# Side-chain edits in a nanobody against a rhodanese-related sulfurtransferase

The target was a rhodanese-related sulfurtransferase from Actinomycetes.

Target sequence: MKVLRGLVTRVPAAEPEAAVARLSERFRFETDCADVASDLSHGVTGFVVVDARSPEKYAAGHVPGALNLPTRSITAESTGHLDRAAMYVTYCDGPHCNGSTKSALRLAELGFRVKEMLGGFHFWTLDGHPVE

Starting nanobody, numbered sequentially along the chain: QVQLVESGGGMVQPGGSLRLSCAASGFTFSKHTMSWVRRAPGKGPEWVSTILGGFNATSYAESVEGRFTISRDNAKNTLYLQMNSLKPEDTALYYCAKTSGAGVVAPIEYWGQGTQVTVSS

Folding the sequences together gives this model.
């Protein structure tokens, strides 16, 4: 019986030092549902969750305390009251939705510090975290 | 319809304490983020404290941290603000608010008529 060459193994993994550099950098751009939920549950301040979905989806349920800022709503005027020292953590429906990235990019272009929450609202609810 | 009714205000000496209450109706109280907001004479609204929906985690403005405590009783649909070590600068009309978020960036969806707190010698 032949041993099949795997799709995983035919491209070697990066050297450890390169992997440390790349993977460490990801934490500067991304967080996940578990870390967001943990910080919210402990009253951690200094970040604001941003729901990049439509107002209708936001009204139907969203991460507790999230602001609704779809990309088209993000302007210098609409964000003028926001705290520039805070980190803004965006999410959309799930891994197939790029609305989170679009809103984060628009906020970053306006000078805000941003990250994206991996998994979006779909995995937030699948993990059983509270919904507002 | 959403209704928020504040009570418990009054006049106190500096260093005194008060507990504010807010009776809530017309929405699922336990799921919603609730805040206290105050308005001093001649000033705009100032965020005081928030309790998040679902998590029930609390947050406070720096000016009141360590002195004020927000809490809720979901069985009574009532929000509270325990205010200790009161100072003259805490003098304001205090509003209970149904909000979508915490801090100064939170939109206020509904608020009540307010209860007056006056701190003076």
């Amino acid at each position: 019986m032949k041993v099949l060459r795997g799709l995983v193994t035919r491209v070697p993994a990066a050297e450890p030092e390169a992997a440390v550099a790349r993977l460490s950098e990801r934490f500067r751009f991304e967080t996940d549902c578990a870390d967001v939920a943990s910080d919210l549950s402990h009253g951690v301040t200094g970040f604001v969750v941003v729901d990049a979905r439509s107002p209708e989806k936001y009204a139907a349920g969203h991460v507790p305390g999230a602001l609704n800022l779809p990309t088209r709503s993000i302007t210098a005027e609409s964000t003028g009251h926001l705290d520039r020292a805070a980190m803004y953590v965006t999410y959309c429906d799930g891994p197939h939705c790029n609305g989170s990235t679009k809103s984060a990019l628009r906020l970053a272009e306006l000078g805000f510090r941003v990250k994206e929450m991996l998994g979006g609202f779909h995995f937030w609810t699948l993990d059983g975290h509270p919904v507002e | 319809q959403v209704q928020l009714v504040e009570s418990g205000g009054g006049m106190v000496q500096p260093g005194g304490s008060l507990r504010l209450s807010c009776a809530a109706s017309g929405f699922t109280f336990s799921k919603h983020t609730m805040s206290w907001v105050r308005r001093a004479p001649g000033k705009g609204p100032e965020w005081v404290s928030t309790i998040l929906g679902g998590f029930n985690a609390t947050s406070y403005a720096e000016s009141v941290e360590g002195r004020f405590t927000i809490s809720r009783d979901n069985a009574k649909n009532t929000l509270y603000l325990q205010m200790n070590s009161l100072k003259p600068e805490d003098t304001a009309l205090y509003y209970c608010a149904k909000t979508s978020g915490a801090g100064v960036v939170a939109p206020i969806e509904y608020w009540g008529q307010g209860t007056q707190v006056t701190v003076s010698s």

All structures and effects on binding were computed, with each outcome reflecting a structure prediction model's judgment of the interface rather than a measurement.

Mutant 1. The edit T99Y changed Thr99, a CDR3 residue that only grazed the target's Glu132. The predicted effect was strongly negative, and the starting design remained the parent. The mutant could not be placed reliably on the target, so its contacts were unknown, but the much larger tyrosine may have crowded the interface or disturbed the base of CDR3.

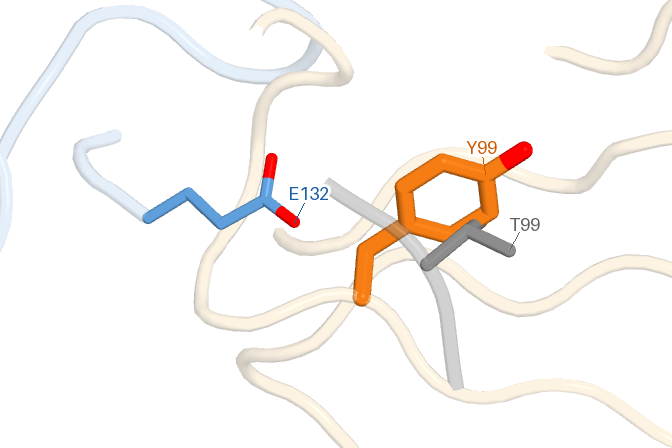
T99Y laid onto the parent's pose near target Glu132, with the old side chain gray, the new one orange and the target blue. In every panel, a dashed line is a polar contact in that particular model; the text counts only contacts that most of the models share.

Mutant 2. In CDR1, T33Y replaced a threonine that hydrogen-bonded to the target's Glu132 through both backbone and side chain. This mutant was predicted to bind far more weakly and was dropped. No dependable binding arrangement emerged. Tyrosine also has a hydroxyl, but probably held it too far out to reproduce threonine's bond.

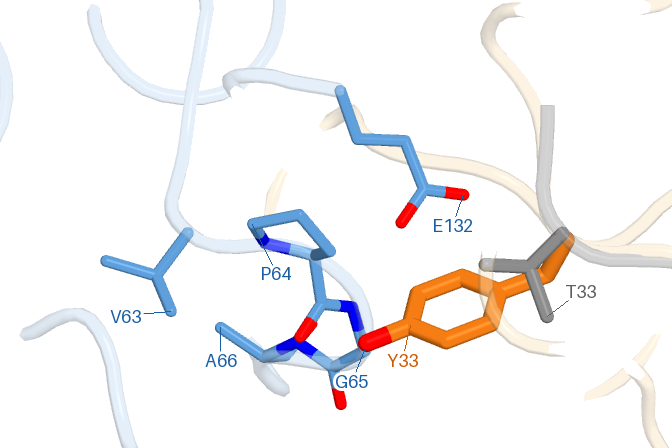
T33Y overlaid on the parent's pose, with target Val63, Pro64, Gly65, Ala66 and Glu132.

Mutant 3. F55L altered Phe55 in CDR2, whose ring lay against the target's helical Ala37, Leu40, Ser41 and Trp124 and its loop residues Pro64 and Pro130. The edit was predicted to be very harmful and was not kept. The modelled complex became uncertain. Leucine is hydrophobic too, but perhaps could not span this largely nonpolar pocket as a flat ring did.

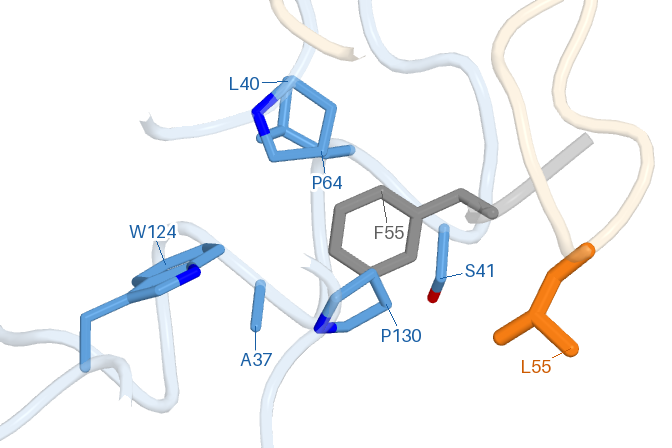
F55L on the parent's pose, among target Ala37, Leu40, Ser41, Pro64, Trp124 and Pro130.

Mutant 4. G101E put glutamate in place of CDR3's Gly101, which lightly touched the target's Gly65. Predicted binding fell sharply, and the parent was retained. The new contacts could not be trusted, though a charged side chain would plausibly obstruct a close approach between the two backbones.

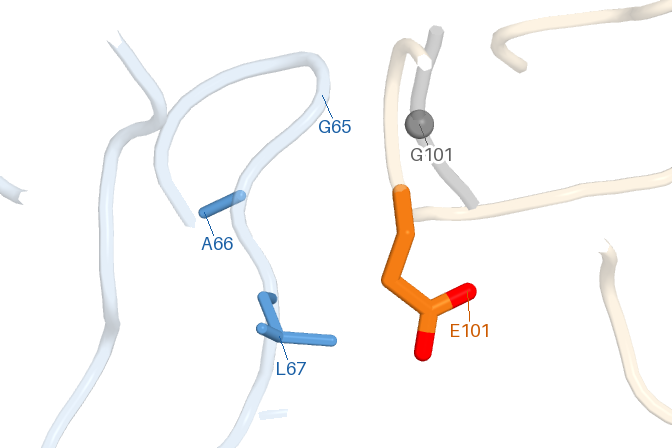
G101E beside target Gly65, Ala66 and Leu67.

Mutant 5. Gly54 in CDR2 had only marginal contact with the target's Pro130, and G54H gave it an imidazole ring. The predicted effect was strongly negative, so glycine stayed. The mutant had no convincing fit. There may have been too little room, or the loop may have needed glycine's backbone freedom to position the neighboring Phe55.

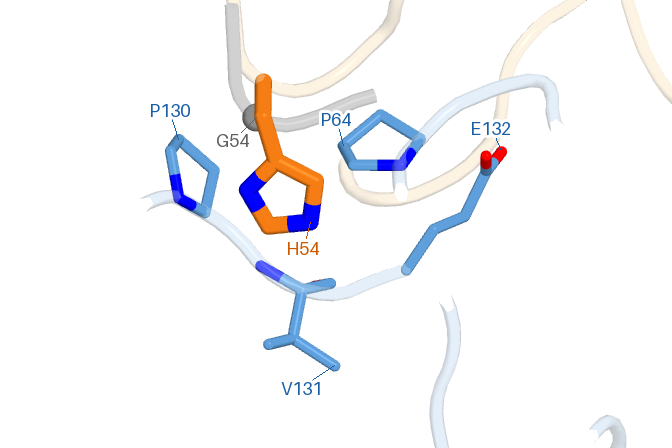
G54H with target Pro64, Pro130, Val131 and Glu132.

Mutant 6. F55T exchanged the nanobody ring lying between the target's Leu40, Pro64, Trp124 and their neighbors for a small, branched alcohol. Much weaker binding was predicted, and the edit was discarded. The nanobody's placement was unresolved, but threonine would probably have left much of the pocket empty.

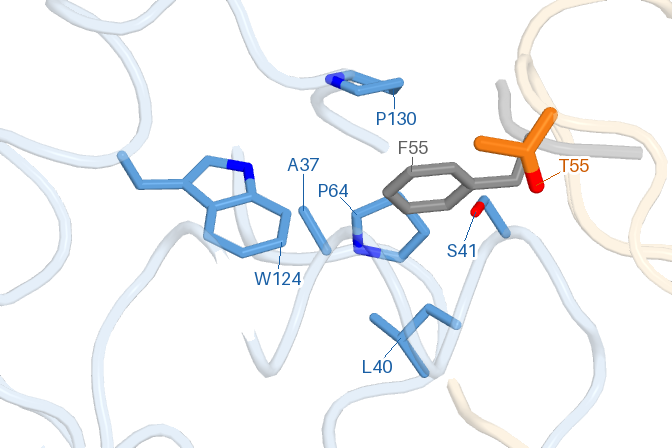
F55T superimposed on the parent's pose, with target Ala37, Leu40, Ser41, Pro64, Trp124 and Pro130.

Mutant 7. T33N substituted an amide for the CDR1 side chain that hydrogen-bonded to the target's Glu132. It was predicted to be severely harmful, leaving the parent unchanged. No reliable complex was obtained. Since both asparagine and tyrosine can donate hydrogen bonds, the position seemed to depend on threonine's particular shape and reach.

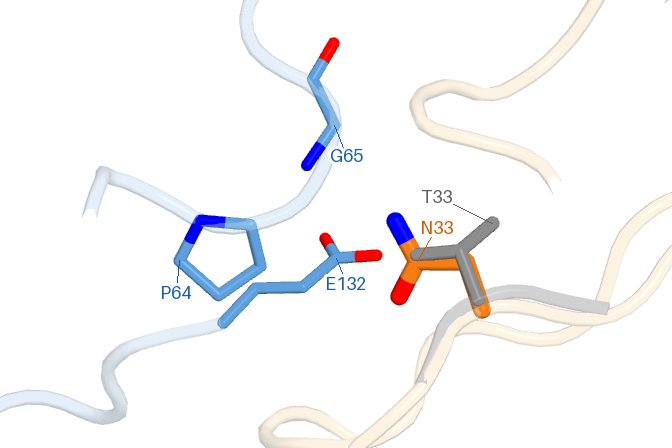
T33N on the parent's pose, near target Pro64, Gly65 and Glu132.

Mutant 8. With G54K, a long, positive side chain replaced the CDR2 glycine that skimmed the target's Pro130. The mutant was predicted to bind far more weakly and was set aside. Its orientation on the target was uncertain. Flexible lysine fared like histidine, suggesting that the difficulty lay in added bulk or the loss of glycine itself.

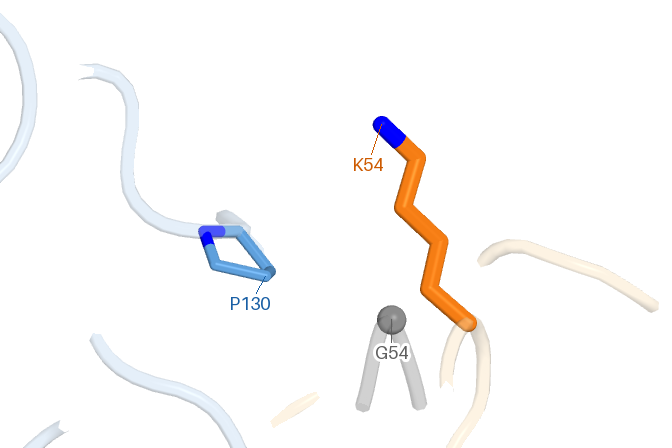
G54K laid onto the parent's pose beside target Pro130.

Mutant 9. S100N changed Ser100 in CDR3, which made glancing contacts with the target's Tyr58, His62, Gly65, Ala66 and Glu132. The edit was predicted to be harmless but offered no clear gain, and it was not carried forward. Asn100 rested against the target's Tyr58, a contact perhaps offset by the cost of partly shielding an amide from water.

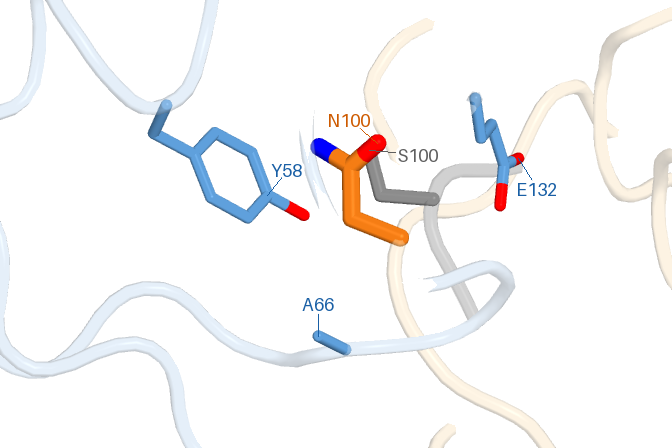
S100N with target Tyr58, Ala66 and Glu132.

Mutant 10. G53S added a small polar side chain at CDR2's Gly53, which brushed the target's Pro64. The predicted effect was about neutral, and the parent stayed as it was. Ser53 leaned on the target's Glu132. There was apparently room for serine, though little to gain from that contact.

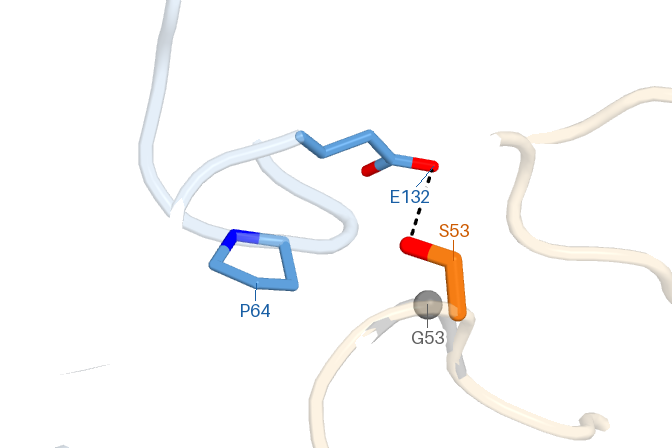
G53S near target Pro64 and Glu132.

Mutant 11. H32R placed arginine at His32 in CDR1, which only just reached the target's Glu132. This mutant was predicted to bind more tightly and became the parent. Arg32 formed a salt bridge with that glutamate. Arginine is longer than histidine and reliably positive at neutral pH, which likely suited the acidic end of the target chain.

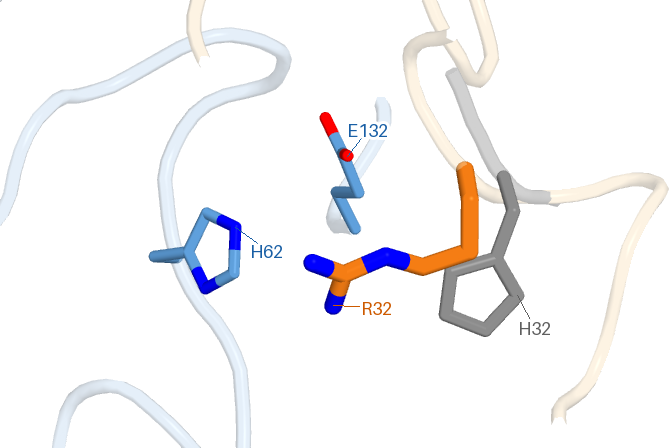
H32R with target His62 and Glu132.

Mutant 12. F55N put asparagine where the nanobody's Phe55 contacted the target's Ala37, Leu40, Ser41, Pro64, Trp124 and Pro130. Against the parent carrying Arg32, the predicted effect was strongly negative, and the edit was rejected. The model settled on no credible arrangement. As with leucine and threonine, losing the broad aromatic surface was the likely cause.

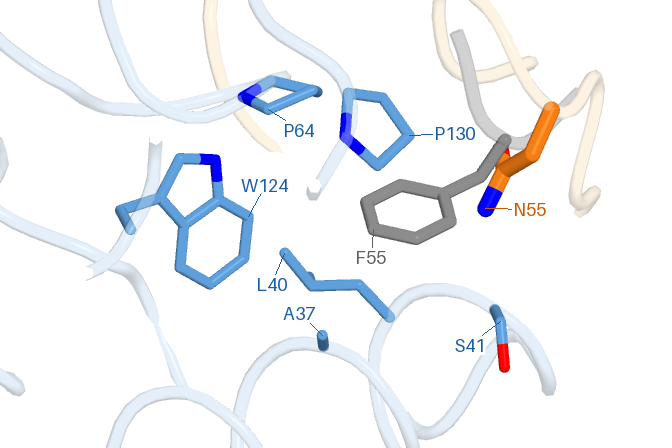
F55N overlaid on the parent's pose, amid target Ala37, Leu40, Ser41, Pro64, Trp124 and Pro130.

Mutant 13. S100A removed the hydroxyl from CDR3's Ser100, which in the current parent lay against the target's Leu67. The edit was predicted to be helpful and joined H32R in the parent. Ala100 touched the same leucine, so the contacts alone did not explain the gain. A methyl group may have suited this nonpolar neighbor better than serine or asparagine did.

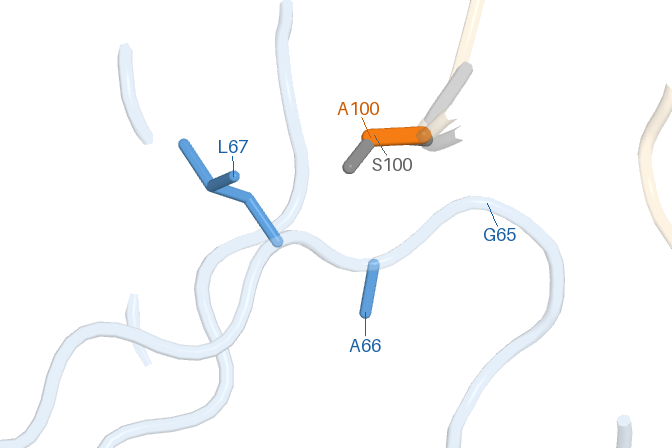
S100A beside target Gly65, Ala66 and Leu67.

Mutant 14. A57S added a hydroxyl to Ala57 in CDR2, which sat against the target's Ser41. Tighter binding was predicted, and the edit was carried forward with H32R and S100A. Ser57 kept the old contact and gained a hydrogen bond to the backbone of the target's Leu40. That bond probably helped secure CDR2 against the helix with little added bulk.

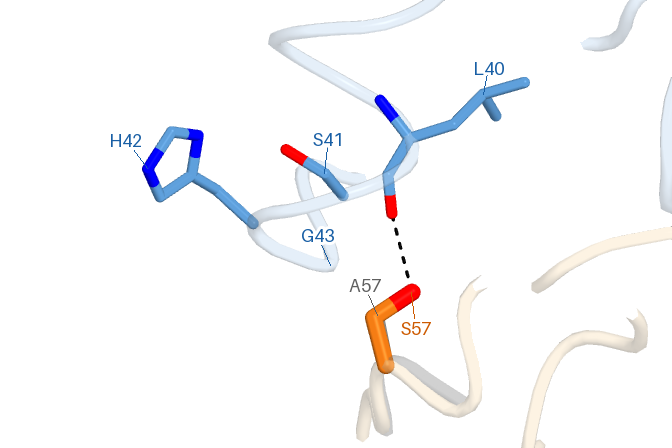
A57S with target Leu40, Ser41, His42 and Gly43.

Mutant 15. G53M introduced methionine at the nanobody's Gly53, by now in faint contact with the target's Pro64 and Glu132. The predicted effect was strongly negative, and the parent was kept. The mutant's contacts could not be assigned with confidence. Because serine had been tolerated, methionine likely exceeded the available space.

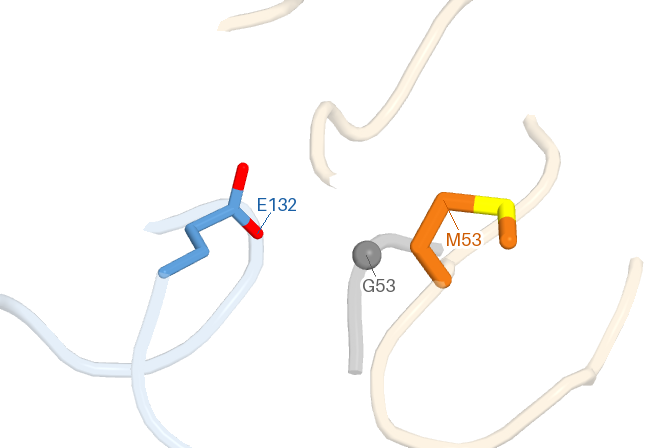
G53M near target Glu132.

The best design overall was mutant 14, H32R+A57S+S100A. It was predicted to bind far more tightly than the starting nanobody, although confidence in its modelled interface was moderate.

Final sequence: QVQLVESGGGMVQPGGSLRLSCAASGFTFSKRTMSWVRRAPGKGPEWVSTILGGFNSTSYAESVEGRFTISRDNAKNTLYLQMNSLKPEDTALYYCAKTAGAGVVAPIEYWGQGTQVTVSS

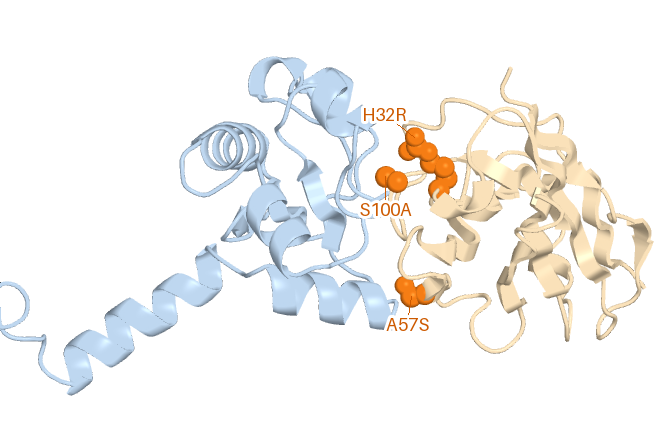
The whole final complex, with the target pale blue, the nanobody pale orange and the side chains of H32R+A57S+S100A as orange spheres.

Taken together, the predictions favored a binder with two main anchors. One was the aromatic ring of Phe55, seated among the target's Ala37, Leu40, Ser41, Pro64, Trp124 and Pro130. The other was the short, hydroxyl-bearing Thr33, which in the final model hydrogen-bonded to the target's Glu132 and the backbone of its Gly65. In support, the nanobody's Leu52 met target Leu40 and Pro64, its Val104 met target Val48, and its Gly101 bonded backbone to backbone with target Gly65.

Around these anchors, the predictions favored a small hydrogen-bonding side chain at binder position 57, a small nonpolar one at 100 and a long, positive one at 32. Arg32 still touched the target's Glu132 in the final model, but without the earlier salt bridge, so that pairing was tentative. The predictions argued against smaller, nonaromatic residues at binder position 55, longer side chains at 33, bulk at 53 or 99, and large replacements for the glycines at 54 and 101. Light contact with this target often did not mean there was room for a bigger side chain.